# Fitting an antibody to nucleoid-associated protein DSM19430T_32540

A methionine surrounded by aspartates marks this site on the bacterial nucleoid-associated protein DSM19430T_32540. Nearby lie a second methionine and a loop of three glycines. The binder is an antibody Fv.

Target: MRGMNDMLRQAQQMQRKMTELQDQLGTRTVEATSGGGMVAVVCNGKQDILSIKIDPAAVDPSDVDMLQDLVLTAINEAIRQSKAMVEKEMGAITGGMKIPGLF

Starting antibody: VH: EVQLVESGAEVKKPGSSVKVSCKASGDTLNNHILSWVRQAPGQGLEWMGGILPIYDKINYAQKFQGRVTITADESTSTAYMELSSLRSEDTAVYYCARDPDFFSTSSNYYGATDVWGQGTTVTVSS VL: QSALTQPASVSGSLGQSVTISCTGSSSDGGRFYSVSWYQQHPGKAPNLMIYDTNRASGVSNRFSGSKSGNTASLTISGLQAEDEADYYCSSILGIVIYVFGGGTKLTVL

A model of the two together, with the target as the first chain:
Amino acid sequence: MRGMNDMLRQAQQMQRKMTELQDQLGTRTVEATSGGGMVAVVCNGKQDILSIKIDPAAVDPSDVDMLQDLVLTAINEAIRQSKAMVEKEMGAITGGMKIPGLF
Amino acid sequence: EVQLVESGAEVKKPGSSVKVSCKASGDTLNNHILSWVRQAPGQGLEWMGGILPIYDKINYAQKFQGRVTITADESTSTAYMELSSLRSEDTAVYYCARDPDFFSTSSNYYGATDVWGQGTTVTVSS
Amino acid sequence: QSALTQPASVSGSLGQSVTISCTGSSSDGGRFYSVSWYQQHPGKAPNLMIYDTNRASGVSNRFSGSKSGNTASLTISGLQAEDEADYYCSSILGIVIYVFGGGTKLTVL
């Protein structure tokens, strides 16, 4: 049946694209900042934190709590952007279909 | 849209003090660096000091250290600058000015001061 | 004495370009991190034009900022009469530690 063969082929194409995306997650990156750029964090599609850059202007030994808050803010934003990037890429492969547990 | 509204003009005698207020309309000051900047007649802008209220972090320019006190009242979204031991050379327009939210994650603007009060004229004369 | 050095004045004719420099002191230990530029017309508060190398919201693309080493530059192309004003650079030396340059008067001929 022609319709059945087309469905199988589409499923195989989706599986291949999903495998390709998963292989690429470690190389796809996002960058987030806090404090107007005083802290910048790079994160990959696997949510690994790859780098943290802190402008020396943000460093004051008397205000460690402030620096910690800036770093935490930038890390959380980088992770949020990583999740959004992966969700967008997966949505493009699935045609907008949500697959519970896959994300 | 945020606006900074300063208190009215003051005429003071030498040796007295002045306290200028700066109220943020429709917003808070808590997460924003707020600076006081003065300008004497025909002169340039001079940073006096500033505050980041959420941490009570206050710094003063060395020239004003010991004469200036900057505070903020979170409940009224109002900052204050008090300058003591006034002299005739303290005659100036005093601006309050505010940076964007300190924790914003969407732009590279640190050190940018984008909201300015209208200025308060302080005249020191005998 | 300002830690940021600007020329006292610059001039240019209508339609020309001018560049205003802002040089940080080497004694700041490289704390010349982010430079902002302000325009001030007589009797008015300063207005943010450039932060780092970005234009503030609503600022004409005739205004541009750049930085190389310890010097920031404001370039105004296609000079217009309303560009005649005082221009200030500022830098952050630390959190809640700011400095302004001495200012530059721009005259449009």
């Amino acid at each position: 049946m022609r319709g059945m063969n087309d469905m199988l082929r589409q499923a195989q194409q989706m599986q291949r694209k999903m495998t390709e995306l998963q292989d690429q997650l470690g190389t796809r990156t996002v960058e987030a900042t806090s404090g107007g750029g005083m802290v910048a964090v790079v994160c990959n599609g696997k949510q690994d934190i790859l780098s943290i850059k802190i402008d020396p202007a943000a460093v004051d030994p008397s205000d460690v709590d402030m620096l910690q808050d800036l770093v935490l803010t930038a890390i959380n934003e980088a992770i949020r952007q990583s999740k959004a990037m992966v969700e967008k890429e997966m949505g493009a492969i699935t045609g907008g279909m949500k697959i519970p547990g896959l994300f | 849209e945020v606006q900074l509204v300063e208190s009215g003009a003051e005429v003071k005698k030498p040796g007295s003090s002045v306290k200028v207020s700066c109220k943020a309309s429709g917003d808070t000051l808590n997460n924003h660096i707020l600076s006081w900047v003065r300008q004497a007649p025909g002169q340039g802008l001079e940073w006096m000091g500033g505050i980041l209220p959420i941490y009570d972090k206050i710094n003063y320019a060395q020239k004003f250290q010991g004469r200036v006190t900057i505070t903020a009242d979170e409940s009224t979204s109002t900052a204050y600058m008090e300058l003591s031991s006034l002299r005739s050379e303290d005659t100036a327009v005093y601006y309050c000015a505010r940076d964007p939210d300190f924790f914003s994650t969407s732009s590279n603007y640190y050190g940018a001061t984008d909201v300015w009060g209208q200025g308060t004229t302080v005249t020191v004369s005998s | 004495q300002s830690a940021l050095t600007q020329p006292a004045s610059v001039s240019g004719s209508l339609g020309q370009s001018v560049t205003i420099s802002c040089t940080g002191s080497s004694s700041d230990g490289g704390r010349f991190y982010s430079v902002s530029w302000y325009q001030q017309h007589p009797g008015k508060a300063p207005n943010l034009m450039i932060y780092d190398t970005n234009r503030a919201s609503g600022v004409s693309n005739r205004f541009s900022g750049s930085k190389s080493g310890n010097t920031a530059s404001l370039t105004i192309s296609g000079l217009q009469a309303e560009d005649e004003a005082d221009y200030y650079c500022s830098s952050i030396l630390g959190i809640v530690i700011y400095v302004f340059g001495g200012g530059t008067k721009l005259t449009v001929l």

All structures and binding changes here are computed, not measured. Antibody residues carry VH or VL, unmarked residues belong to the target, and numbering is sequential along each chain. Each variant is built on and compared with the reference, the best design so far.

## VH Y110W and VL G94L

VH Tyr110, in CDR-H3, covers Gly36 to Met38 and hydrogen-bonds to Asp55. VL Gly94, in CDR-L3, grazes Ala57. Does binding survive these replacements intact?

Yes, it is predicted to. Both new side chains reach Ala57, perhaps offsetting the lost Asp55 bond. The starting design remains the reference.

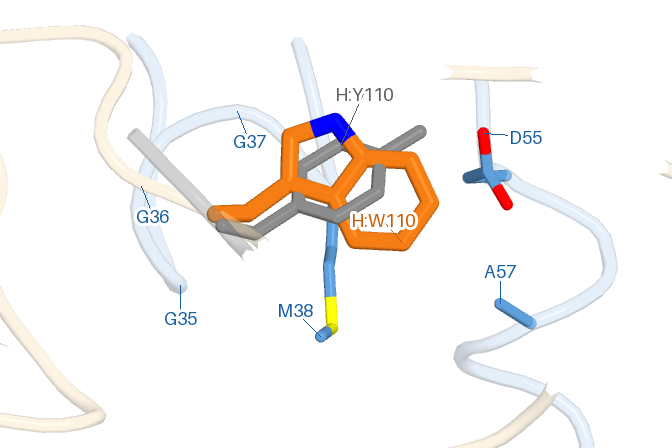
VH Y110W, old side chain gray and new orange, with target Gly36, Met38, Asp55 and Ala57 in blue. Each close-up shows one of several predicted models, with close polar atoms joined by dashes; the text goes by what most predictions agree on, which may be fewer bonds.

## VH N108G and VL G94K

VH Asn108 skims Thr33 and the glycine loop, as VL Gly94 does Ala57. Does this pair improve or worsen binding?

Neither; it looks neutral in the model. VH Gly108 and VL Lys94 hydrogen-bond to the backbones of Gly36 and Val59 respectively, but VH Lys57 loses its Asp60 salt bridge, possibly cancelling the gain.

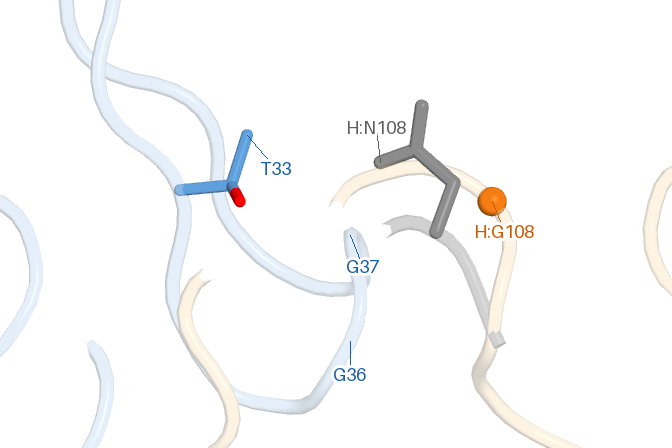
VH N108G beside target Thr33, Gly36 and Gly37.

## VH K57R and VL I95L

VH Lys57, in CDR-H2, pairs with Asp60 and Asp63, while VL Ile95 nestles among Met38, Ala58 and Met66. Does this variant enhance binding?

No, it sharply reduces predicted binding, and no reliable pose emerges. Charge and hydrophobicity are conserved, so shape probably matters at one or both positions.

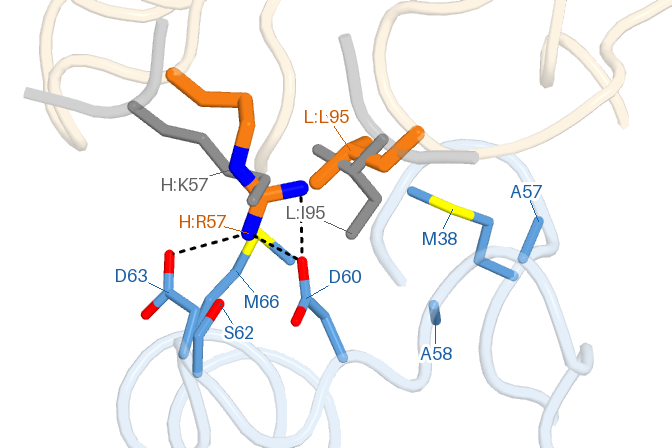
VL I95L and VH K57R with target Met38, Asp60, Asp63 and Met66.

## VH I54S and Y109L

VH Ile54 has no lasting contact, while VH Tyr109 lies against Gly36, bonded backbone to backbone. Does binding come through intact?

No, it is predicted to weaken. The antibody's placement becomes uncertain, leaving the cause unresolved.

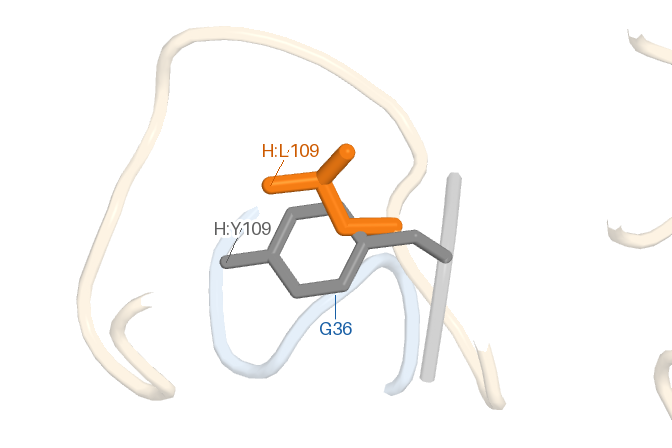
VH Y109L beside target Gly36.

## VH Y55F and S104K

VH Tyr55 rests on Met66 and hydrogen-bonds to Asp69, and VH Ser104 brushes Thr33 to Gly36. Is binding improved or worsened?

Greatly worsened, the model predicts, with no dependable pose. Phenylalanine lacks the hydroxyl for Asp69, though lysine may also crowd the glycine loop.

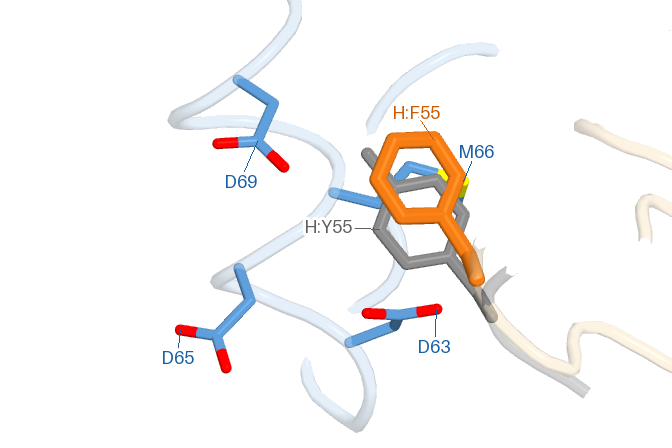
VH Y55F with target Met66 and Asp69.

## VH S104T and S107T

Both serines sit in CDR-H3, just brushing the glycine loop. Do threonines enhance binding?

No, computed binding is unaltered. Contact stays marginal, so the added methyl groups probably find little to bury.

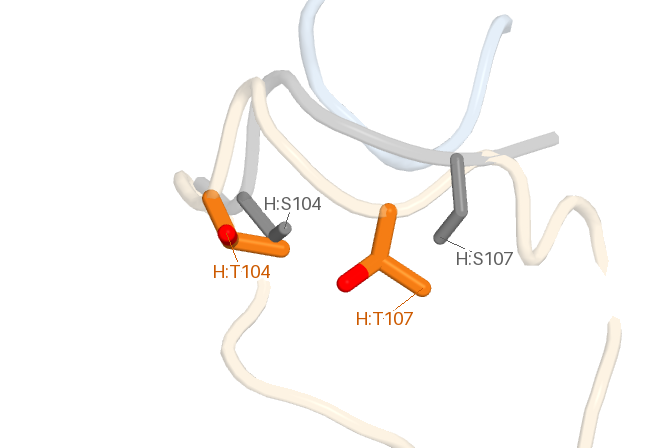
VH S104T and S107T, with no target residue close enough to draw.

## VH K57W and Y109H

VH Lys57 holds two aspartates and leans on Met66, while VH Tyr109 meets Gly36. Does binding survive their replacement?

Yes, predicted strength holds, but in a different pose. VH Trp57 lands on Val86 and Met90, and VH His109 makes no stable contact. This says little about tolerance at the original site.

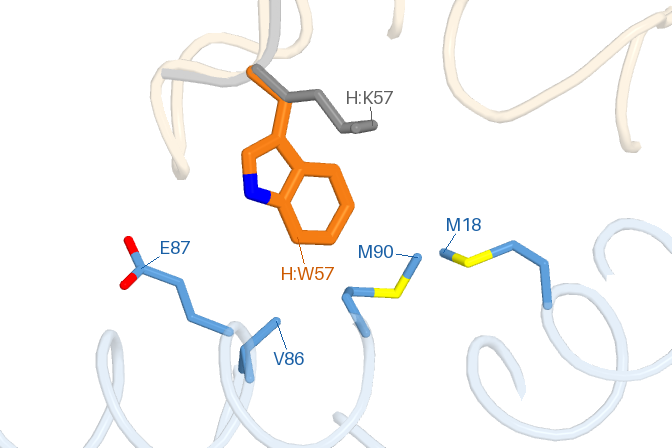
VH K57W near target Val86 and Met90, with the old binder laid onto the new pose.

## VH Y110T and VL Y33L

VH Tyr110 spans Gly36 to Met38 and Asp55. VL Tyr33, in CDR-L1, covers Asp55 to Ala57. Does removing both rings help or hurt binding?

Neither, by prediction. VH Thr110 keeps the backbone bond to Gly36 and adds another hydrogen bond there, VL Leu33 retains Ala57, and VL Ile92 reaches Met38. These contacts may compensate for the rings.

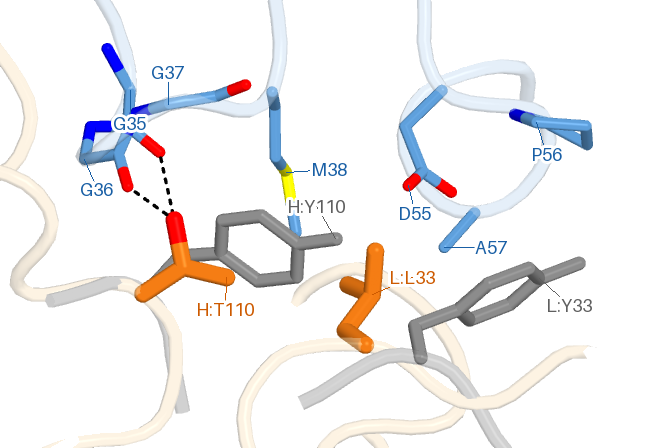
VH Y110T and VL Y33L with target Gly36, Met38, Asp55 and Ala57.

## VH Y110R and G111L

VH Tyr110 bonds to Gly36 and Asp55, whereas VH Gly111 has no regular partner. Does this variant enhance binding?

Yes, it greatly enhances predicted binding and becomes the reference. VH Arg110 only skims the loop, while VH Leu111 settles against Gly35, Gly36 and Met38. Glycines leave their backbone accessible, and methionine suits a nonpolar neighbour, so leucine plausibly helps, although neither replacement is tested alone.

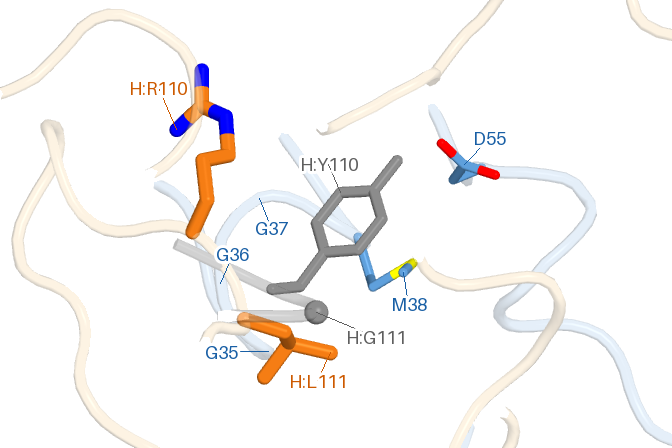
VH Y110R and G111L with target Gly35 to Met38 and Asp55.

## VH F103N and S104Q

VH Phe103 lies on helical Asp69 and Leu70, and VH Ser104 grazes Thr33 to Gly35. Does binding withstand two amides here?

Yes, modelled binding is intact, and the reference stays. Neither amide engages the target, and VH Phe102 loses its Gly35 bond while gaining packing there. The contacts do not explain this tolerance.

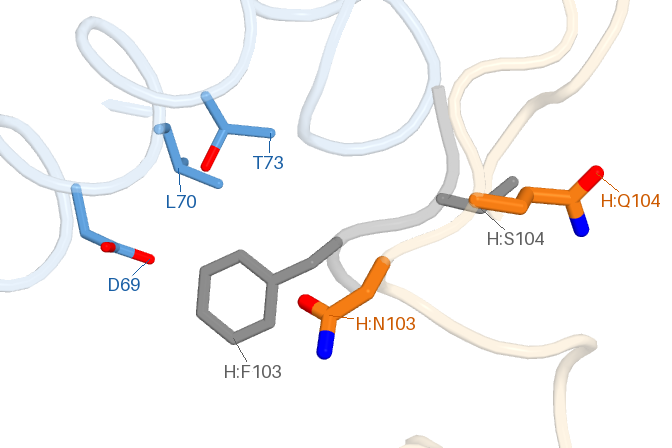
VH F103N and S104Q with target Asp69, Leu70 and Thr73.

## VH S106P and S107Y

Both serines lightly touch Thr33. Do these replacements improve or worsen binding?

They worsen predicted binding. Neither newcomer holds the target, VH Phe102 loses its Gly35 bond, and VH Phe103 leaves Leu70. Rigid proline or bulky tyrosine may distort CDR-H3.

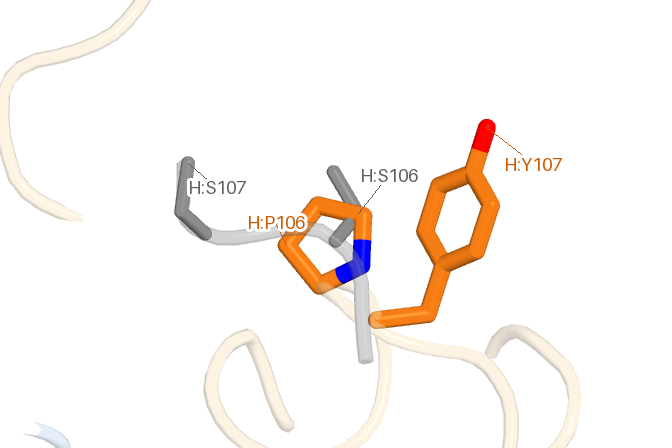
VH S106P and S107Y, with the old binder laid onto the new pose and no target residue within drawing range.

## VH Y55H and VL F32V

VH Tyr55 contacts Met66 and bonds to Asp69, while VL Phe32 has no consistent contact. Does this pair strengthen binding?

No, computed binding falls. VH His55 keeps those contacts and adds Asp65, so the cause is unclear. The smaller ring may fit less well, or VL Phe32 may support its own loop.

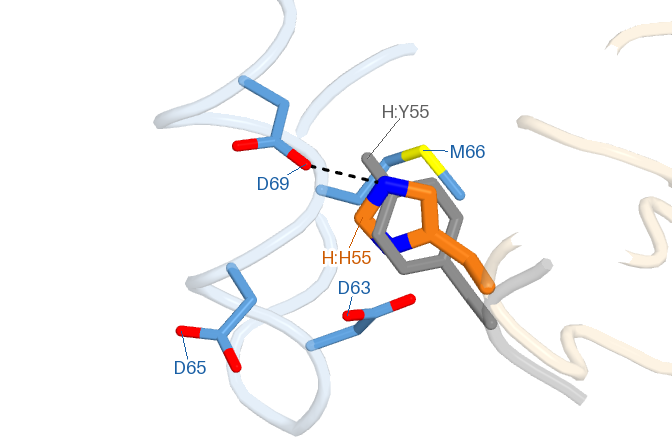
VH Y55H with target Asp65, Met66 and Asp69.

## VH Y55L and S107Y

VH Tyr55 lies across Met66 and Asp69, and VH Ser107 brushes Thr33. Does binding survive this pair?

No, it weakens severely in the model, and no convincing pose appears. Leucine offers neither ring nor hydroxyl, a likely cost, though VH S107Y also features in an earlier setback.

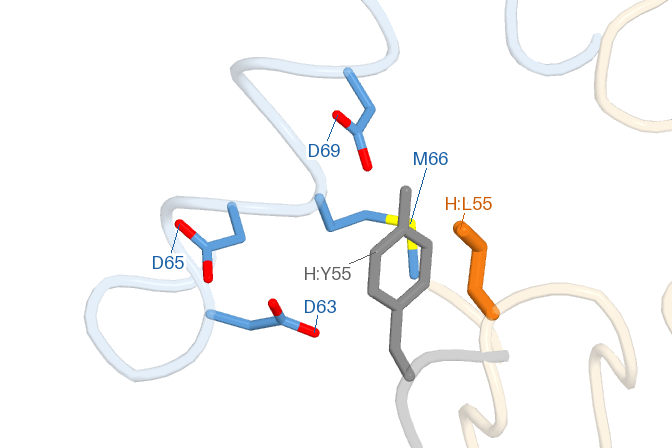
VH Y55L with target Met66 and Asp69.

## VH F102I and S107R

VH Phe102 presses on Met66 and Leu70 while its backbone bonds to Gly35. VH Ser107 grazes Thr33. Does binding improve or worsen?

Predicted binding improves, making this the reference. VH Ile102 keeps the backbone bond but loses the ring's packing, VH Leu111 slips off Met38, and VH Arg107 just reaches Gln81. Contacts alone do not explain the gain, but positive charge may suit this acidic surface.

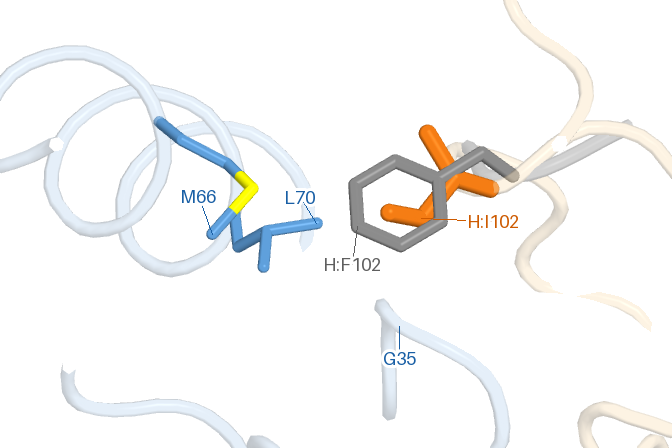
VH F102I with target Gly35, Met66 and Leu70.

## VH R107S and VL G94P

VH Arg107 and VL Gly94 make glancing contact with Gln81 and Ala57 respectively. Does this variant enhance binding?

No, it reduces expected binding. VL Pro94 rests on Ala57 and VH Leu111 regains Met38, but VH Lys57 loses its packing against Asp63. Removing the positive charge may hurt, as may stiffening CDR-L3.

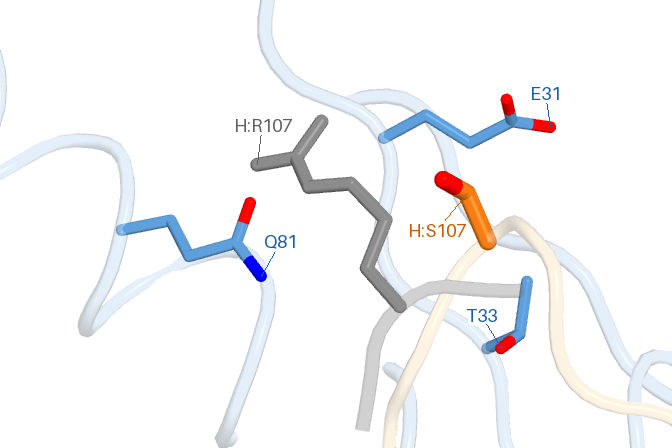
VH R107S with target Glu31, Thr33 and Gln81.

## VH Y109V and D114Y

VH Tyr109 now only skims Gly36 and Gly37, and VH Asp114 has no persistent contact. Does binding survive both replacements?

Yes, and it is predicted to improve, giving a new reference. Neither position gains contacts. VH Leu111 recovers Met38, while VH Tyr55 leaves Asp65 and VL Arg31 loses a salt bridge to Asp55. Better loop seating or less negative charge could be responsible.

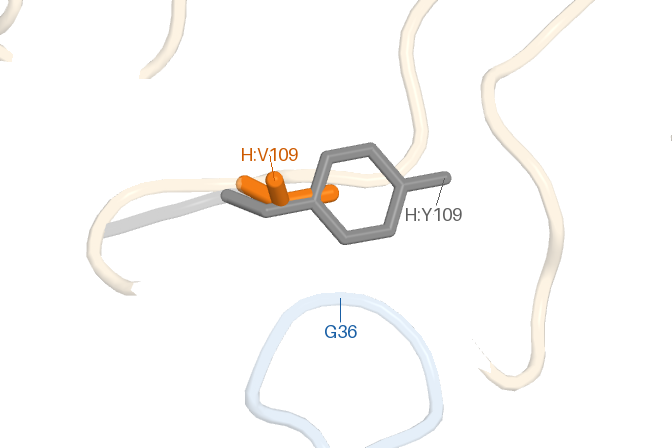
VH Y109V beside target Gly36.

## VH K57Y and L111N

VH Lys57 pairs with Asp60 and touches Met66, while VH Leu111 covers Gly35, Gly36 and Met38. Do these replacements improve or worsen binding?

They worsen it greatly in the prediction. The pose changes, with VH Tyr57 on Met90 and VH Asn111 disengaged. Losing both a salt bridge and a nonpolar contact probably unseats the antibody.

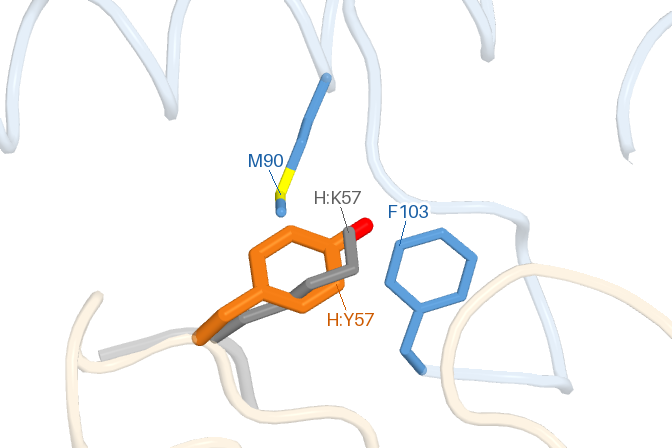
VH K57Y near target Met90 and Phe103, with the old binder laid onto the new pose.

## What the target wants

The best design carries VH F102I, S107R, Y109V, Y110R, G111L and D114Y. It is predicted to bind far better than the start, with a confidently modelled interface.

Final antibody: VH: EVQLVESGAEVKKPGSSVKVSCKASGDTLNNHILSWVRQAPGQGLEWMGGILPIYDKINYAQKFQGRVTITADESTSTAYMELSSLRSEDTAVYYCARDPDIFSTSRNVRLATYVWGQGTTVTVSS VL: QSALTQPASVSGSLGQSVTISCTGSSSDGGRFYSVSWYQQHPGKAPNLMIYDTNRASGVSNRFSGSKSGNTASLTISGLQAEDEADYYCSSILGIVIYVFGGGTKLTVL

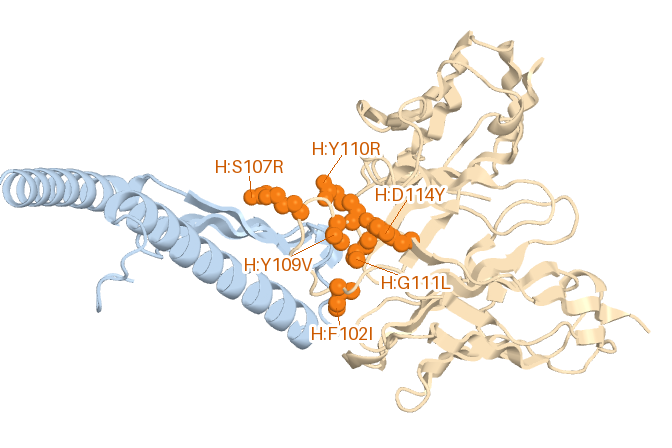
The final complex, target pale blue and binder pale orange, with side chains that differ from the start as orange spheres.

The predictions favor nonpolar side chains around the two methionines, with VH Leu111 and VL Tyr33, Ile92 and Ile95 on Met38, and VL Ile95 also reaching Met66. Beside Met66, they favor tyrosine at VH 55 to bond with Asp69 and lysine at VH 57 to pair with Asp60. Backbone bonds join VH Ile102 to Gly35 and VL Ile95 to Ala57. VH Phe103 and Thr105 line the helix, although that phenylalanine appears replaceable.

A more positive CDR-H3 accompanies every predicted gain. The predictions discourage replacing VH Tyr55, putting aromatics at VH 57, where both examples change the pose, making VH 111 polar, or adding prolines to the contact loops. Because replacements come in pairs, each single-position preference remains an inference.